Reading a minibinder's interface with a bacterial glutaredoxin

The surface this binder covers lies at the C-terminal end of a bacterial glutaredoxin, where a helix rich in arginine and leucine runs into a short tail. The binder is a 90-residue miniprotein that faces it with two helices.

Target sequence: MNRQPLQLELYSKPGCHLCDELRALCERLSDEFFLQVTEINIETDPVLEERYGQDIPVLFIDGRKAVKFQTAEAELRRKLRRRLLSRRLFGC

Starting binder: MHPVGRFYIMQFRRMLRNIRALLKAPYASQAEARARYEDILREAREFIRSAERAMRRMASRRDRRQFRRQYRRLLKQLRRLLREFGRKAA

All structures and outcomes here are computed predictions, not laboratory measurements. Each mutant is built on the running best, initially the starting binder, and compared with it. Edits are always to the binder.

Mutant 1. Problem: What does tyrosine in place of Gln11, on the first helix, do? Solution: It is predicted to impair binding greatly. Gln11 hydrogen-bonds to the backbone of target Phe90, and a bulky ring may be unable to reproduce that bond. The mutant cannot be placed reliably on the target, so its contacts are unknown.

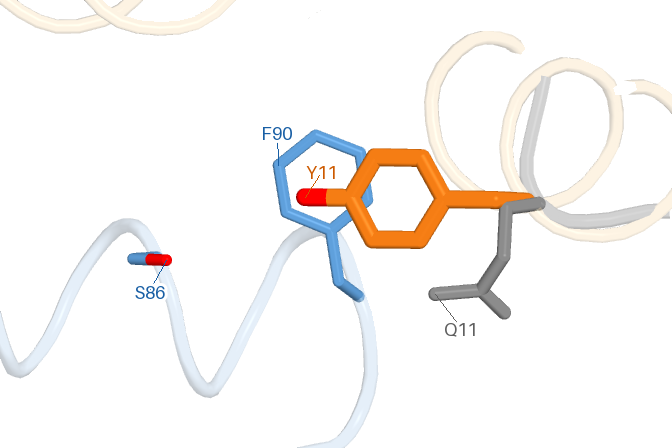
Tyrosine (orange) in place of Gln11 (gray), overlaid on the earlier pose, with target Ser86 and Phe90 in blue. Dashes in these pictures mark polar contacts in a single prediction; the description keeps to bonds found in a majority of the models.

Mutant 2. Problem: How does leucine in place of Phe47, on the second helix, fare? Solution: The mutant is a far poorer predicted binder. Phe47 rests against target Phe90, whereas leucine yields no dependable pose. Hydrophobicity alone seems insufficient here, perhaps because leucine lacks the ring's reach and flat face.

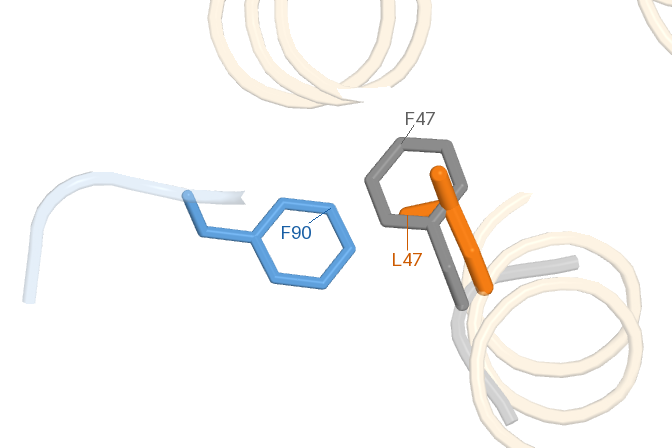
Leucine in place of Phe47, overlaid on the earlier pose beside target Phe90.

Mutant 3. Problem: What about histidine in place of Arg42, on the second helix? Solution: It is predicted to improve binding greatly, and this becomes the running best. Arg42 holds a positive charge near target Arg78 and Arg82. Histidine, mostly neutral, keeps the contact with Arg82 and probably relieves the repulsion. Binder Asp39 gains salt bridges to target Arg81 and Arg82, while binder Glu43 loses its bridge to Arg82.

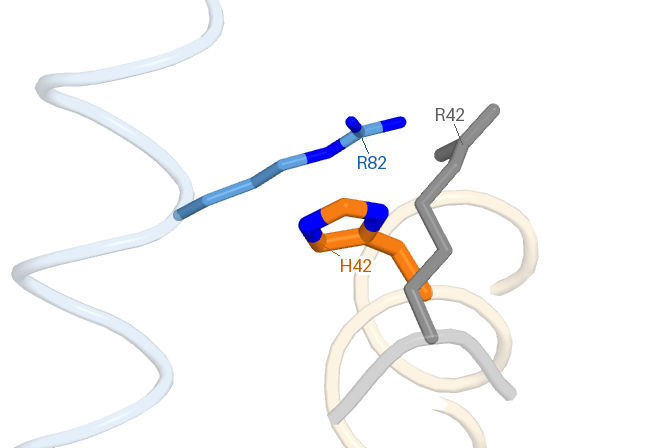
Histidine in place of Arg42, with target Arg82.

Mutant 4. Problem: What follows from glutamine in place of Ala35, on the second helix? Solution: The edit is expected to help and is carried forward. Alanine only grazes target Arg81, while glutamine lies against it and forms a hydrogen bond. The longer reach plausibly explains the gain.

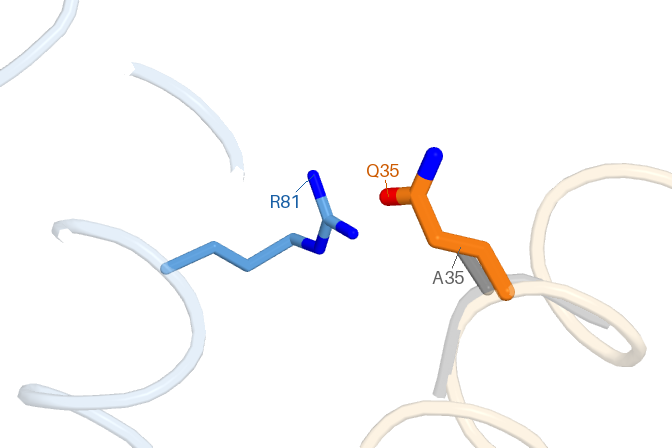
Glutamine in place of Ala35, with target Arg81.

Mutant 5. Problem: How do glutamine in place of Arg36 and valine in place of Glu43, both on the second helix, fare together? Solution: They give a better predicted binder, and both join the running best. Glu43 touches target Leu85 and Leu89; valine contacts these plus Arg82 and Ser86, and seems a more natural neighbour for leucines. Arg36 has no lasting contact, and Gln36 merely brushes Leu85. Elsewhere, binder Ile19 meets Leu89 and His42 hydrogen-bonds to Arg82, while binder Gln35 loses its hydrogen bond and Ile40 eases off Leu85. Neither edit can be credited alone.

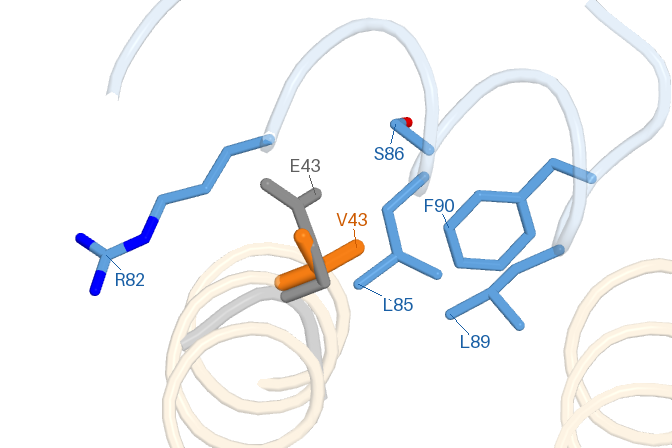
Valine in place of Glu43, with target Arg82, Leu85, Ser86, Leu89 and Phe90.

Mutant 6. Problem: What happens with serine in place of Asp39 and methionine in place of His42, on the second helix? Solution: The pair is expected to hurt badly. Serine gives up the salt bridges to target Arg81 and Arg82 and just skims Leu85. Methionine still leans on Arg82, but without histidine's hydrogen bond. Losing these polar contacts is the likely cost, though each edit's share is unclear.

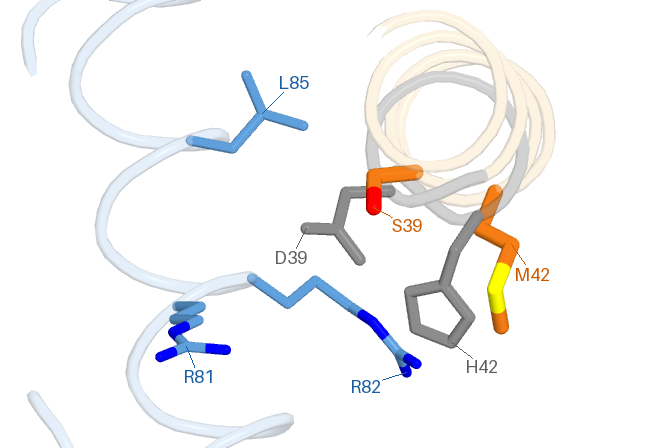
Serine in place of Asp39 and methionine in place of His42, with target Arg81, Arg82 and Leu85.

Mutant 7. Problem: What does tryptophan in place of Ile40, on the second helix, do? Solution: It is predicted to impair binding. Isoleucine hardly reaches target Leu85, whereas tryptophan presses against it. That added hydrophobic contact looks favorable, so the contacts do not explain the result.

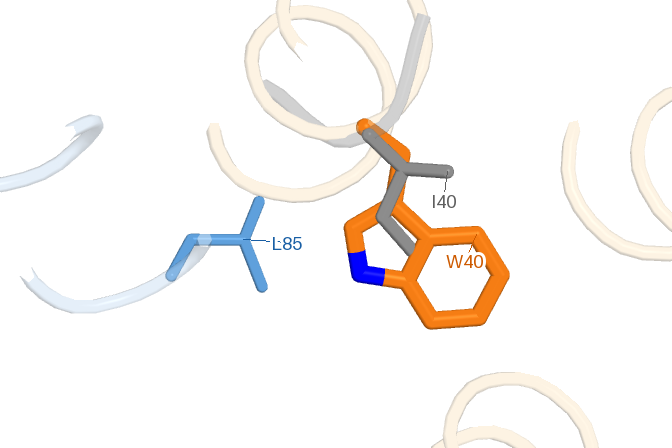
Tryptophan in place of Ile40, with target Leu85.

Mutant 8. Problem: What about arginine in place of Gln35, together with arginine in place of Ala59 in a loop? Solution: Predicted binding is about the same, and neither edit is kept. Like glutamine, Arg35 lies along target Arg81, despite their matching charges. Position 59 makes no stable contact either way. This suggests that reach matters more than charge at position 35.

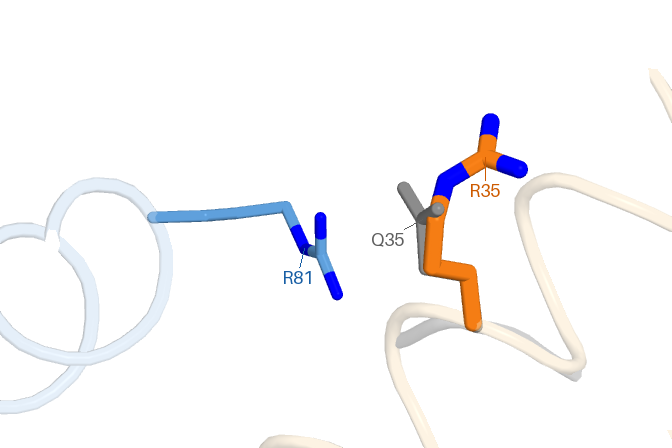
Arginine in place of Gln35, with target Arg81.

Mutant 9. Problem: How does arginine in place of Glu38, on the second helix, fare? Solution: It is expected to make little difference, so the running best stands. Both side chains only graze target Arg82, which may be why reversing the charge is tolerated. Binder Gln35 regains its hydrogen bond to target Arg81 without evident benefit.

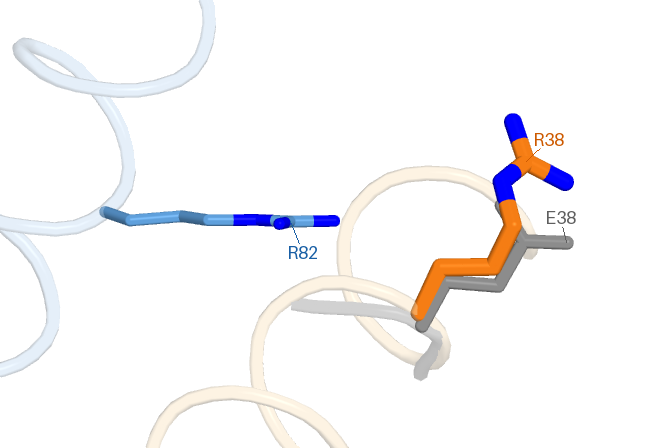
Arginine in place of Glu38, with target Arg82.

Mutant 10. Problem: What follows from arginine in place of Met15, on the first helix? Solution: The result is a much poorer predicted binder. Methionine nestles against target Leu89 and Phe90, and with arginine no trustworthy pose emerges. A charged group is probably costly to bury against these nonpolar side chains.

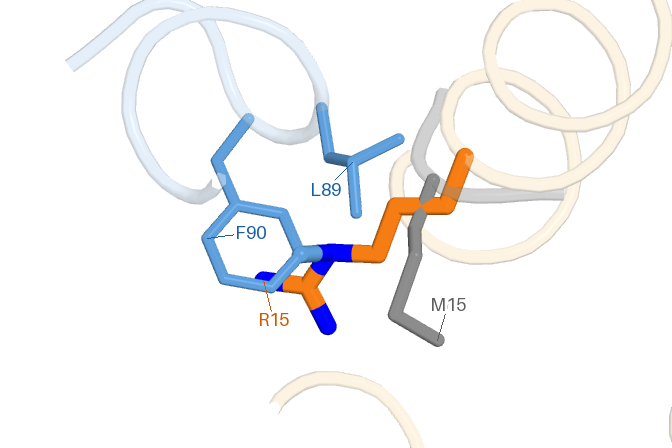
Arginine in place of Met15, with target Leu89 and Phe90.

Mutant 11. Problem: What does tyrosine in place of Phe47 do? Solution: Predicted binding holds roughly level, and phenylalanine stays. Either ring sits against target Phe90. Set beside the leucine mutant, this suggests that position 47 needs an aromatic ring and has room for a hydroxyl.

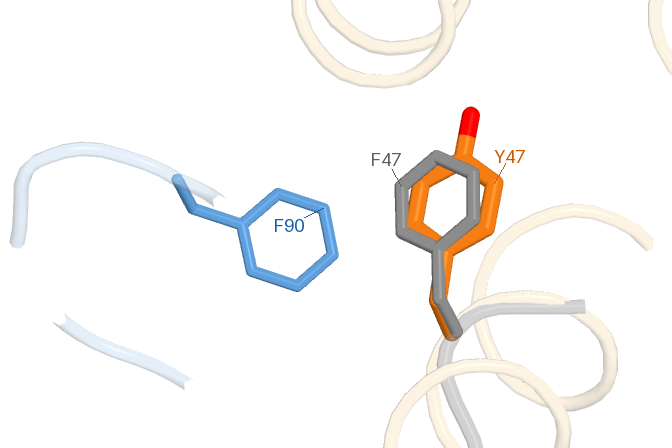
Tyrosine in place of Phe47, with target Phe90.

Mutant 12. Problem: What happens with tryptophan in place of Arg14, on the first helix, and tryptophan in place of Gln35? Solution: Together they are predicted to impair binding severely. Trp14 still touches target Phe90 but lacks arginine's hydrogen bond to its backbone, and binder Gln11 loses its own bond there too. Trp35 makes only glancing contact with target Arg81, where glutamine sits closely. The lost backbone bonds may matter, but neither edit is tested alone.

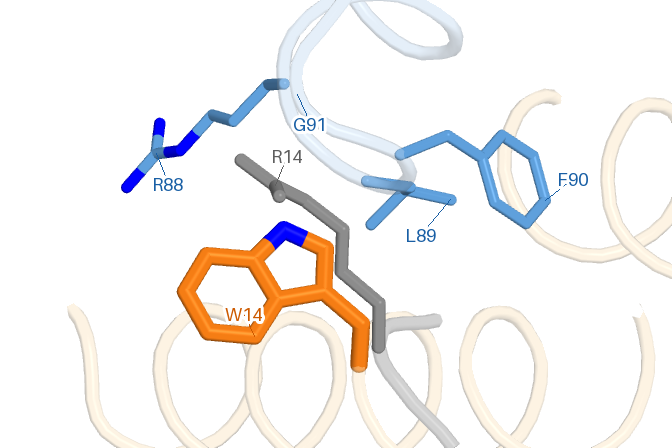
Tryptophan in place of Arg14, with target Arg88, Leu89, Phe90 and Gly91.

Mutant 13. Problem: What about aspartate in place of Glu38? Solution: It is expected neither to help nor to hurt appreciably, and is not kept. The shorter acid, like glutamate, scarcely meets target Arg82, consistent with a position at the margin of the interface.

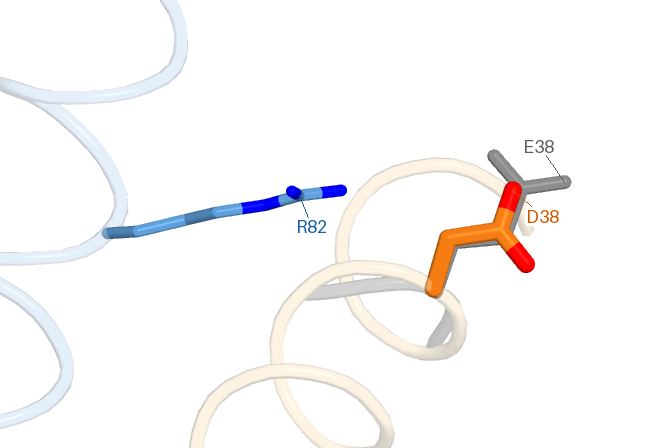
Aspartate in place of Glu38, with target Arg82.

Mutant 14. Problem: How does valine in place of Asp39 fare? Solution: This mutant is a far poorer predicted binder. Valine fits against target Arg81, Arg82 and Leu85, but the salt bridges disappear, as does the hydrogen bond from binder His42 to Arg82. Nonpolar contact apparently cannot replace a negative charge beside these arginines.

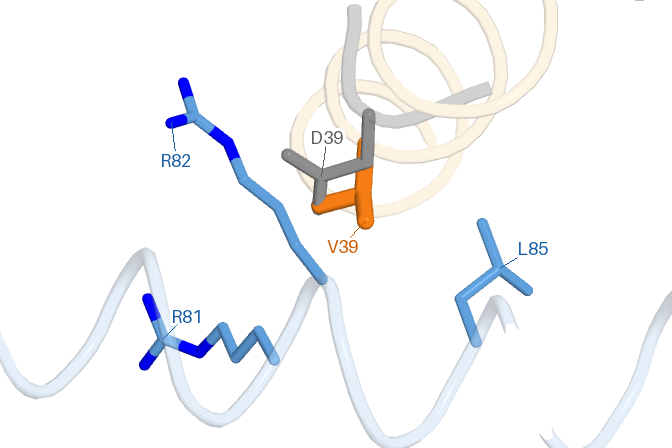
Valine in place of Asp39, with target Arg81, Arg82 and Leu85.

Mutant 15. Problem: What follows from tyrosine in place of Met15 and glutamine in place of Asp39? Solution: The combination is expected to hurt greatly. Its pose is too uncertain to read contacts from. Rigid tyrosine may fit target Leu89 and Phe90 less well than flexible methionine, and neutral glutamine cannot form aspartate's salt bridges. Either edit, or both, could be responsible.

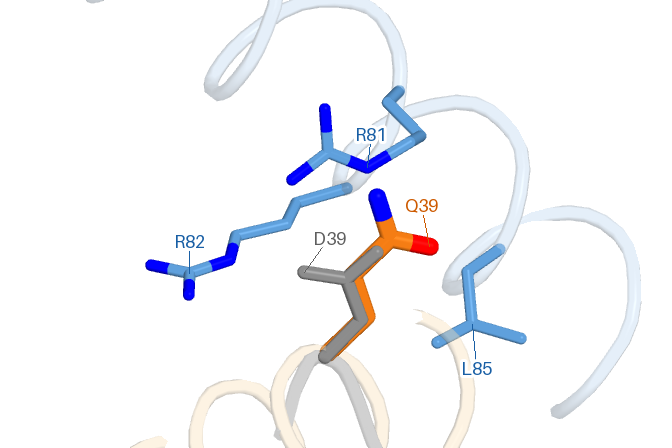
Glutamine in place of Asp39, overlaid on the earlier pose with target Arg81, Arg82 and Leu85.

Mutant 16. Problem: What do aspartate in place of Pro26, in a loop, and arginine in place of Glu52, on the second helix, do? Solution: Predicted binding is essentially unchanged, and the running best stands. Neither position consistently touches the target before or after, which probably accounts for the indifference.

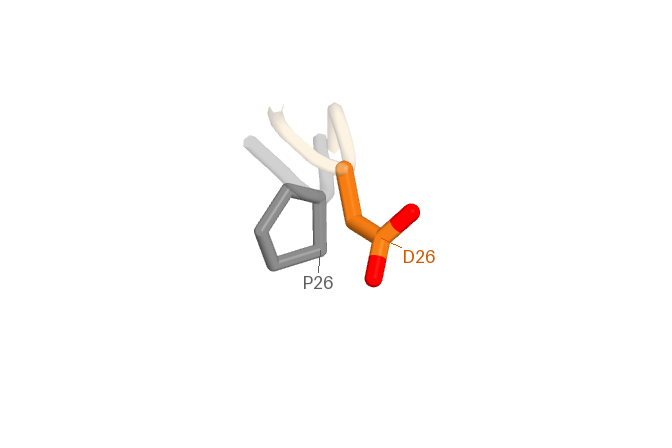
Aspartate in place of Pro26, with no target residue near enough to draw.

Mutant 17. Problem: What happens with serine in place of His42? Solution: It is predicted to impair binding. Serine hydrogen-bonds to target Arg82 through both side chain and backbone, but lacks histidine's packing against it, and binder Asp39 loses its salt bridge there. New contacts from binder Asn18, Gln35 and Ile40 apparently do not compensate.

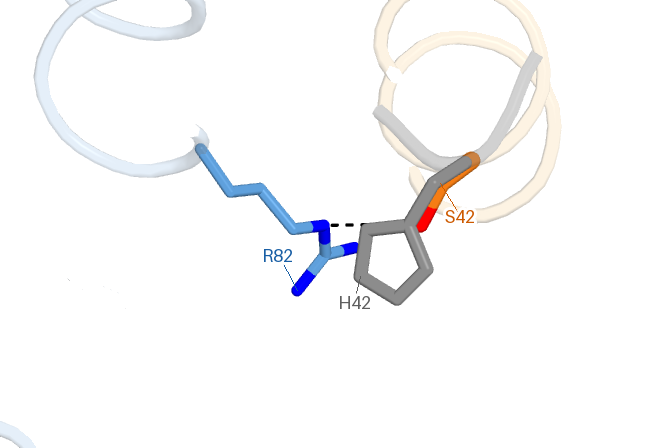
Serine in place of His42, with target Arg82.

The best design overall is mutant 5, a far better predicted binder than the start. It carries glutamine in place of both Ala35 and Arg36, histidine in place of Arg42, and valine in place of Glu43.

Final binder: MHPVGRFYIMQFRRMLRNIRALLKAPYASQAEARQQYEDILHVAREFIRSAERAMRRMASRRDRRQFRRQYRRLLKQLRRLLREFGRKAA

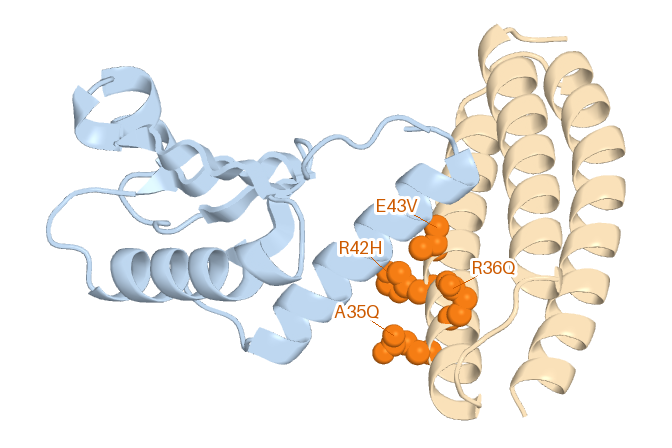
The final complex, with the target pale blue, the binder pale orange and side chains that differ from the start as orange spheres.

What does this target want from a binder? Around its Leu85, Leu89 and Phe90, the predictions favor a fitted nonpolar surface: binder Met15 and an aromatic ring at 47, accompanied by Ile19 and Val43, though valine is tested only in a pair. Binder Gln11, Arg14 and Asn18 border that patch with hydrogen bonds to the target backbone. Facing target Arg81 and Arg82, the predictions favor aspartate at 39, histidine over arginine or serine at 42, and a long polar side chain at 35.

Binder positions 26, 38, 52 and 59 tolerate the edits tried. The predictions argue against arginine at 15, tyrosine at 11, tryptophan at 40, and removing either the ring at 47 or the negative charge at 39.